# A two-helix minibinder against the molybdopterin synthase catalytic subunit

Let's begin with a tryptophan. It sits on a strand of our target, the catalytic subunit of molybdopterin synthase, and shares the site with a second tryptophan, a phenylalanine and a methionine. Across them lie the two helices of a 69-residue minibinder. Every structure and binding outcome here is a computational prediction, and none is measured.

The target: MDADKNVRITEADFDIAGEHDALKARAVGAIVTFTGTVRGDDDDGTHVTALTLEHFPGMTEAEISSIIDTAKARWSLSAVTVIHRIGRLLPEDNIVFVGVAAAHREAAFAGASFIMDYLKTKAPFWKKAEDASGESWVAARASDDAAADRWDDAD

The starting binder: MSREEIEREKRRLEKELAKAKRKMKKNSEKFEELERQGMTDEQFEKIMKEGYKIQDEITRLIQKLAALN

This is the structural model for those sequences.
């Protein structure tokens, strides 16, 4: 088990402060964290009452682990934690935590952005939103696809 | 597309999505079983490739469903 790589997919909420503090170490000079939450009010004025996330265990964890390995190699990251929730979530609930520790801030920011961009476009978390008119599936946003594509062109 | 045509297409796509999810559930159960047994590199490559195909199918169906709202 790689102690500086933590991947969890869970229905349970997570402790943001605790996960942040766990990334600290003597060689770490920068920690970047991202927390995604359920938006109750979408950009188009839709009022979301719940968001249900689905995944299928085994493959998803392996895929996230692979994305982390790529980021750690590319930017020499010291530690990475990815926690993703599944099941039915309500407005303002936590969805995802990405924590990245590195010696310097440039690597920490790049690693966190890379991991999050790939999670939003490649990781198989399928979302169904509820609102006043019923349930609907959530498609990936065009801005998320563009952000993920920029990493493919970098050498 | 009329409202009736949209609702008919949604129902068709939801049926296809349910089929794809059943395939993914079977793939996931096999993945976990192989992992408990100690999966070879060849077994891992094969099951991941199969899984990616099913994931792509589910994603395409969801994108089509989202576009009808």
């Amino acid at each position: 088990m790689d102690a500086d790589k933590n991947v969890r997919i869970t229905e349970a909420d997570f402790d943001i402060a605790g996960e942040h503090d766990a990334l600290k170490a003597r060689a770490v000079g920068a920690i970047v964290t991202f927390t995604g939450t359920v938006r109750g009010d979408d950009d188009d004025g839709t009022h979301v009452t719940a968001l249900t996330l689905e995944h299928f265990p085994g493959m998803t964890e392996a895929e996230i682990s692979s994305i982390i390995d790529t980021a750690k190699a590319r930017w020499s990251l010291s530690a990475v934690t990815v926690i993703h929730r599944i099941g039915r979530l309500l407005p303002e609930d936590n969805i995802v935590f990405v924590g990245v520790a590195a010696a310097h801030r440039e690597a920490a920011f790049a690693g966190a952005s890379f991991i999050m961009d790939y999670l939003k476009t490649k990781a198989p978390f399928w979302k169904k939103a509820e609102d006043a008119s019923g349930e609907s599936w959530v498609a990936a946003r065009a801005s998320d696809d563009a952000a993920a594509d920029r990493w493919d062109d970098a050498d | 597309m009329s409202r009736e045509e949209i609702e008919r297409e949604k129902r068709r796509l939801e049926k296809e999505l349910a089929k794809a999810k059943r395939k993914m559930k079977k793939n996931s159960e096999k993945f976990e079983e192989l992992e408990r047994q100690g999966m070879t590199d060849e077994q891992f490559e094969k099951i991941m490739k199969e899984g990616y195909k099913i994931q792509d199918e589910i994603t395409r169906l969801i994108q089509k469903l989202a576009a009808l709202n």

At the outset, the binder's first helix runs from target Trp137 to the loop carrying Phe56 and Pro57. Its second helix crosses target Met59, Trp126 and Trp137. Each variant makes one substitution in the best design so far, which I call the current lead.

## Isoleucine 62 to phenylalanine

Binder Ile62, in the second helix, rests against target Trp126 and Trp137. The change to phenylalanine seems to hurt predicted binding badly. The variant cannot be placed reliably on the target, so we have no new contacts to inspect. Perhaps the rigid ring is too large for the space beside the two tryptophans. We keep isoleucine.

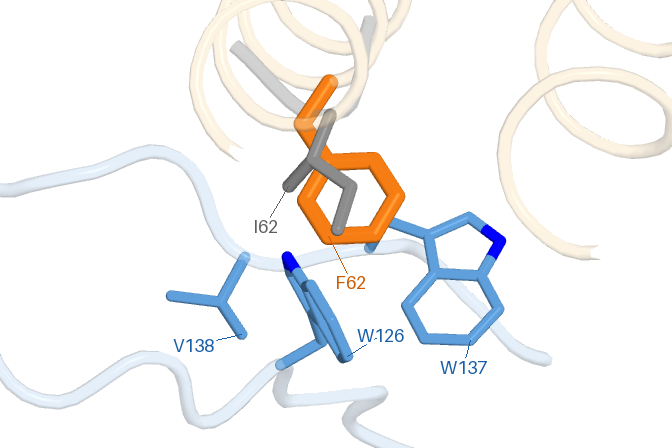
Isoleucine 62 to phenylalanine, with the old side chain in gray, the new one in orange, and target Trp126, Trp137 and Val138 in blue. These views use one predicted model apiece and draw its polar contacts as dashes; the description keeps to bonds found in a majority of the models.

## Tyrosine 52 to arginine

Earlier in that helix, binder Tyr52 lies against target Met59 and Glu63. Should the binder carry arginine here, its affinity is expected to hold about steady.

Arginine leaves Met59 and forms a salt bridge with Glu63. Binder Met48 also reaches Glu63, and binder Gln55 gains a hydrogen bond to the backbone of target Lys122. These gains may simply offset the lost packing. Tyrosine stays.

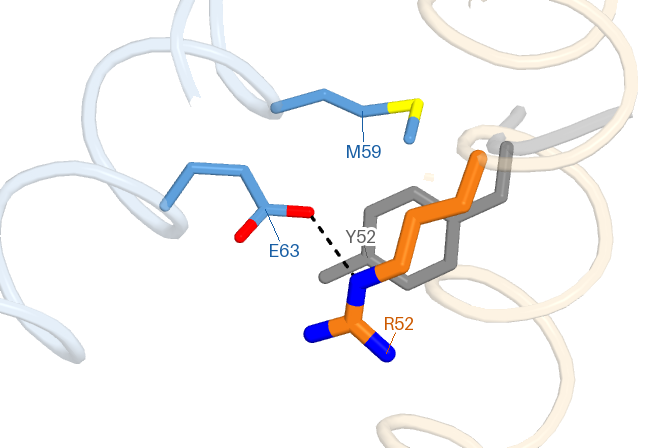
Tyrosine 52 to arginine, beside target Met59 and Glu63.

## Glutamine 63 to asparagine

Binder Gln63, in the second helix, has no lasting contact with the target. In the asparagine mutant, predicted binding is enhanced.

Asn63 settles against target Ala139 and Ala140 and hydrogen-bonds to the Ala140 backbone, while binder Phe31 picks up target Ala62. With one carbon fewer, the side chain probably holds its amide at a better distance from the loop. This becomes the current lead.

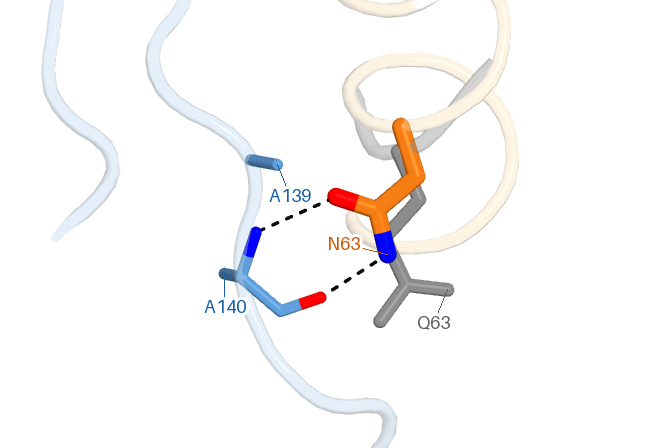
Glutamine 63 to asparagine, with target Ala139 and Ala140.

## Glutamine 55 to asparagine

Midway along the second helix, binder Gln55 touches target Met59, Pro124 and Trp126. When introduced here, asparagine impairs predicted binding.

Asn55 hydrogen-bonds to Trp126 but gives up all of that packing. Binder Thr59 loses its own hydrogen bond to Trp126, and binder Phe31 and Asn63 lose some packing, although binder Met48 gains target Ala62. The shorter side chain likely leaves a hydrophobic patch underfilled. We stay with glutamine.

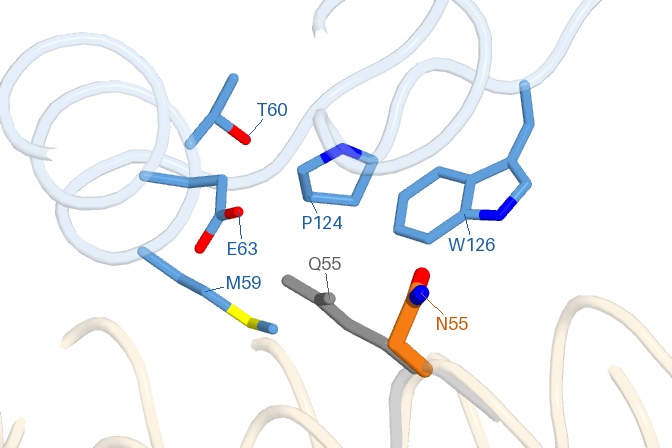
Glutamine 55 to asparagine, among target residues including Met59, Pro124 and Trp126.

## Leucine 65 to proline

Near the end of the second helix, binder Leu65 leans on target Trp137. Proline makes predicted binding stronger.

Pro65 itself has no persistent contact, but the whole binder shifts. Its Met24 now meets target Trp126, its Asn27 target Phe56, and its Met48 target Ala62. Meanwhile, binder Glu14 and Leu17 let go of Trp137, and binder Lys21 leaves Phe56. Proline usually disrupts helices, which may matter less near the chain's end, and the benefit plausibly comes from the repositioning. We carry proline forward.

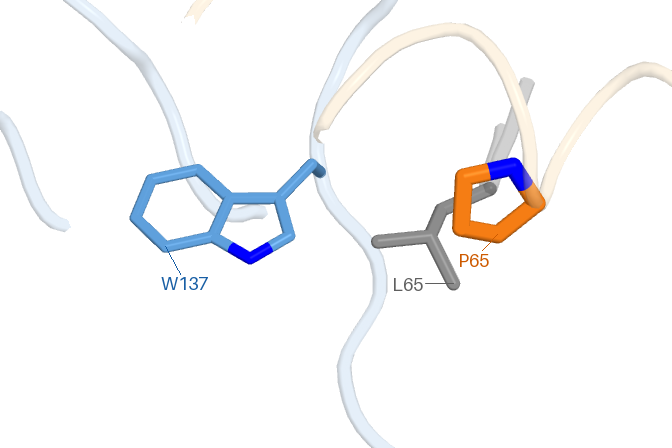
Leucine 65 to proline, next to target Trp137.

## Glutamine 55 to tryptophan

In the current lead, binder Gln55 contacts target Phe56 and Pro124. The tryptophan variant is predicted to bind more tightly than that lead.

Its broad indole ring reaches target Met59, Lys122, Ala123, Pro124 and Trp126. Recall that shortening this side chain sheds packing: both results suggest a largely nonpolar hollow that rewards being filled. Trp55 joins the current lead.

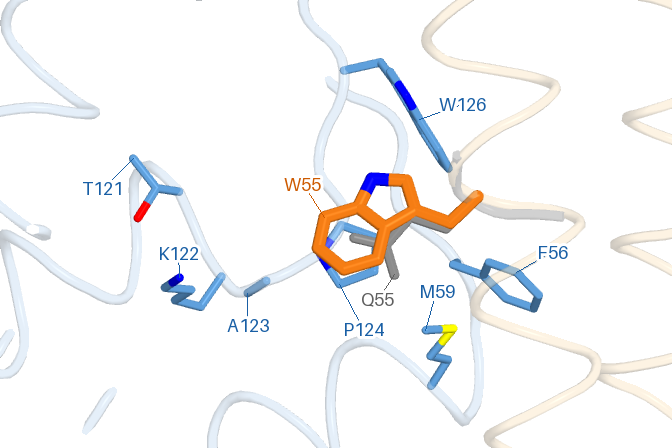
Glutamine 55 to tryptophan, with target Phe56, Met59, Thr121 through Pro124, and Trp126.

## Phenylalanine 44 to tyrosine

Binder Phe44, early in the second helix, sits against target Ala62. The change to tyrosine seems to do essentially nothing for predicted binding. The ring still meets Ala62, and the added hydroxyl finds no partner on the target, which probably explains the tie. We keep phenylalanine.

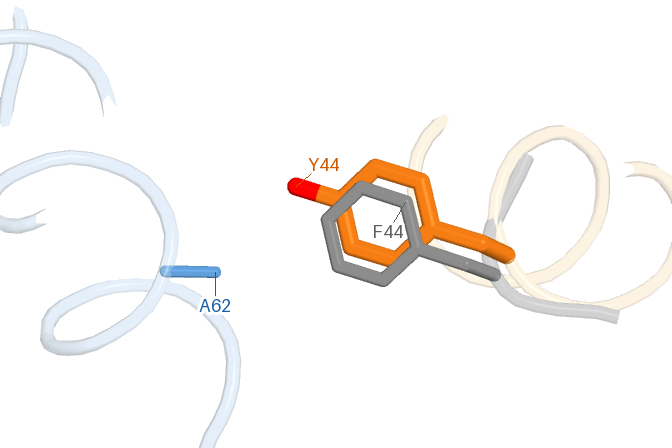
Phenylalanine 44 to tyrosine, beside target Ala62.

## Tyrosine 52 to lysine

Binder Tyr52 now hydrogen-bonds to target Glu63, besides touching it and target Met59. Should the binder carry lysine instead, its predicted affinity stays about level.

Lys52 retains only the Met59 contact and forms no salt bridge. Taken with arginine, this suggests that several long side chains serve here, and that a bond to Glu63 is optional. The current lead is unchanged.

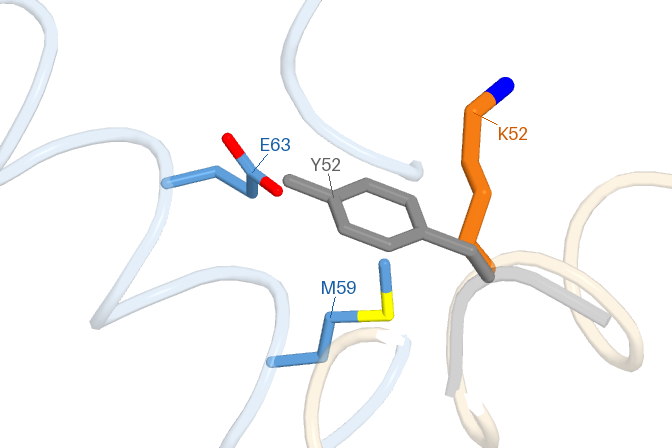
Tyrosine 52 to lysine, with target Met59 and Glu63.

## Asparagine 27 to methionine

Over on the first helix, binder Asn27 touches target Phe56. In the methionine mutant, computed binding is diminished.

Met27 touches the same ring. Elsewhere, binder Trp55 loses target Met59, while binder Tyr52 gains a hydrogen bond to the backbone of target Lys122. The cost may therefore be indirect, through disturbed packing around Trp55. Asparagine remains.

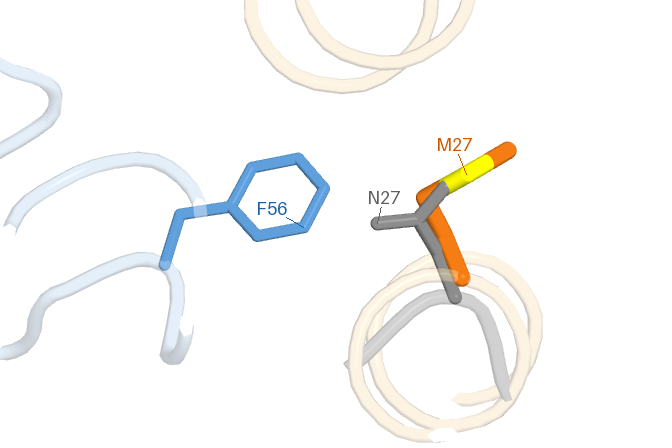
Asparagine 27 to methionine, next to target Phe56.

## Proline 65 to leucine

Binder Pro65 makes no sustained contact with the target. When reintroduced into this binder, the original leucine improves predicted binding.

Leu65 returns to target Trp137, joined by binder Leu17 and Ala66, and binder Asn69 reaches target Ser136. How can both directions of one substitution help? The background differs, because Trp55 is now present. My inference is that with tryptophan anchoring the middle, an intact helix end can add packing on Trp137 at little cost elsewhere. This is our new current lead.

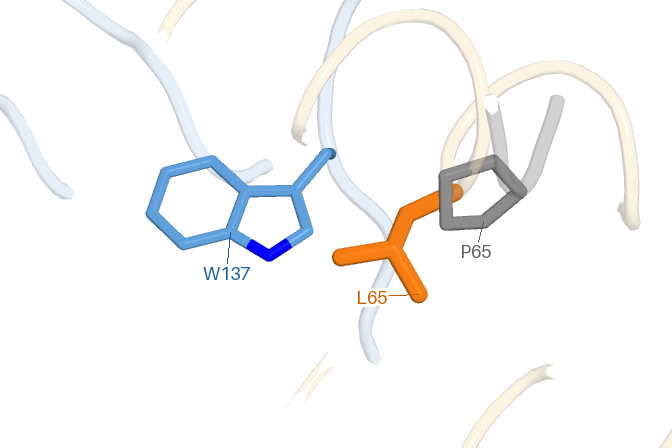
Proline 65 to leucine, beside target Trp137.

## Asparagine 27 to phenylalanine

We return to binder Asn27 and its neighbour, target Phe56. Phenylalanine makes modelled binding no different, or nearly so.

The ring touches both Phe56 and target Met59. However, binder Met48 loses target Glu63, and binder Asn63 loses its hydrogen bond to target Ala140. As with methionine, a larger hydrophobic residue comes with losses elsewhere, though here the added contact may compensate. We keep asparagine.

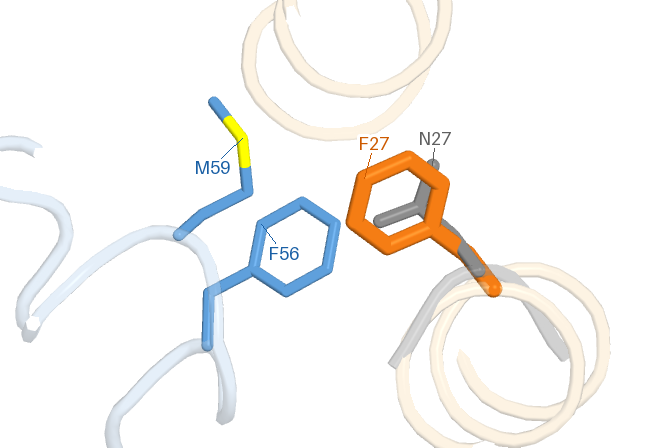
Asparagine 27 to phenylalanine, with target Phe56 and Met59.

## Isoleucine 62 to methionine

Binder Ile62 still bridges target Trp126 and Trp137. The methionine variant is predicted to bind less tightly than the current lead.

Met62 reaches both tryptophans, but binder Leu17 comes away from Trp137. Given the phenylalanine result, hydrophobicity alone appears insufficient, and isoleucine's compact, branched shape probably fits better. Isoleucine stays.

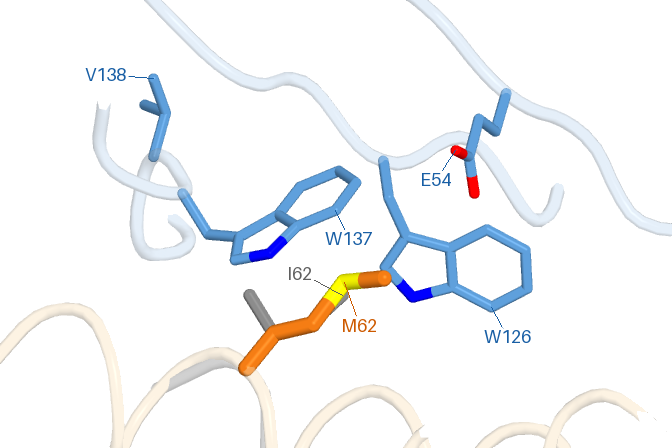
Isoleucine 62 to methionine, among target Glu54, Trp126, Trp137 and Val138.

## Tryptophan 55 to phenylalanine

Binder Trp55 now contacts target Phe56, Met59, Lys122, Ala123, Pro124 and Trp126. The change to phenylalanine seems to do little to predicted binding either way.

The smaller ring gives up Lys122 and Ala123 but holds the rest. So the advantage over the amide side chains likely comes from setting an aromatic ring among those remaining hydrophobic residues. We retain tryptophan.

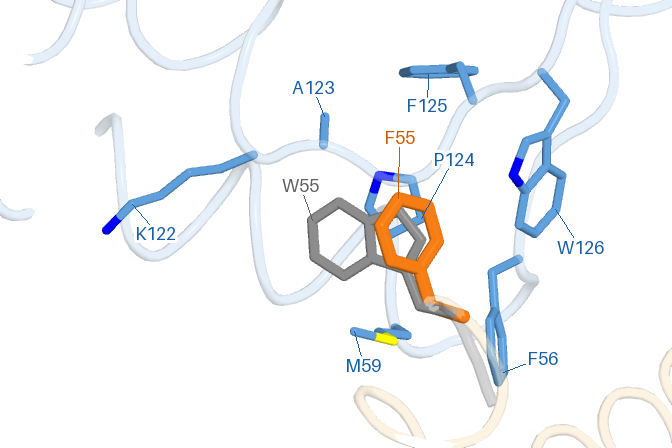
Tryptophan 55 to phenylalanine, with target Phe56, Met59 and Lys122 through Trp126.

## Lysine 21 to glutamate

Binder Lys21, in the first helix, forms a salt bridge with target Glu54. Should the binder carry glutamate, its affinity is expected to stay much the same.

The substitution puts two negative charges close together, so the contacts don't explain this result. Possibly water screens the pair. Lysine stays in the current lead.

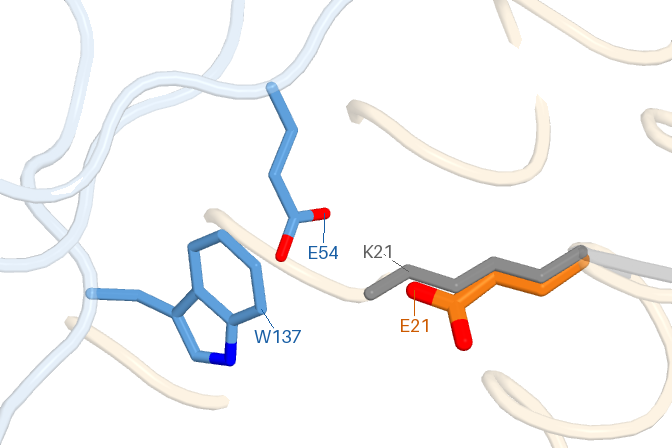
Lysine 21 to glutamate, with target Glu54 and Trp137.

## Serine 28 to tyrosine

Binder Ser28, also in the first helix, nestles against target Pro57 and hydrogen-bonds to its backbone. In the tyrosine mutant, predicted binding is diminished.

Tyr28 lies on target Pro57 and Gly58, and binder Met24 also reaches Pro57. But the hydrogen bond is gone, and binder Asn69 leaves target Ser136. The extra packing apparently cannot replace serine's close polar fit, and we keep serine.

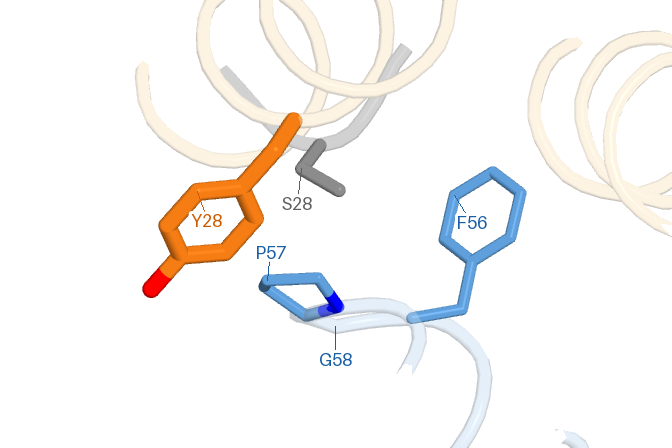
Serine 28 to tyrosine, beside target Phe56, Pro57 and Gly58.

## Serine 28 to tryptophan

Take the same binder Ser28, bonded to the backbone of target Pro57. When introduced here, tryptophan severely impairs predicted binding.

Again the ring meets target Pro57 and Gly58, binder Met24 gains Pro57, and the hydrogen bond disappears. The larger ring brings the larger penalty, which suggests there is little room against this loop. Serine remains.

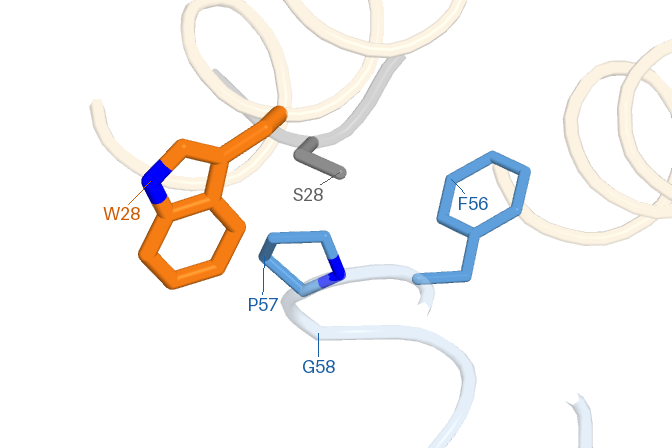
Serine 28 to tryptophan, with target Phe56, Pro57 and Gly58.

## What this target wants from a binder

The best design overall is the variant in which leucine returns to position 65: MSREEIEREKRRLEKELAKAKRKMKKNSEKFEELERQGMTDEQFEKIMKEGYKIWDEITRLINKLAALN

Its interface is modelled with confidence, and its predicted binding is far better than the starting binder's. Yet only two substitutions separate them, glutamine 55 to tryptophan and glutamine 63 to asparagine.

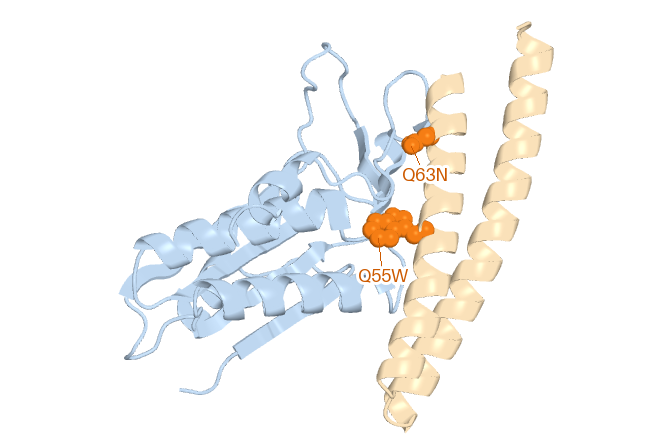
The whole final complex, with the target in pale blue, the binder in pale orange, and the changed side chains, Trp55 and Asn63, as orange spheres.

The predictions favor a hydrophobic centre with a careful fit. That means an aromatic ring at binder position 55, either tryptophan or phenylalanine, against target Phe56, Met59, Pro124 and Trp126. It also means a compact isoleucine at binder position 62 touching both target tryptophans and, once Trp55 is present, leucine at position 65 against target Trp137.

On either side, they favor small polar residues that reach the target's backbone: binder Ser28 for Pro57, and binder Asn63 for Ala140. Binder positions 21, 44 and 52 tolerate the substitutions tried, and neither making nor breaking a salt bridge changes much.

What the predictions tell us to avoid in the binder is a bulky ring at 28, phenylalanine or methionine at 62, and a short amide at 55. At position 27, a larger hydrophobic side chain is at best neutral.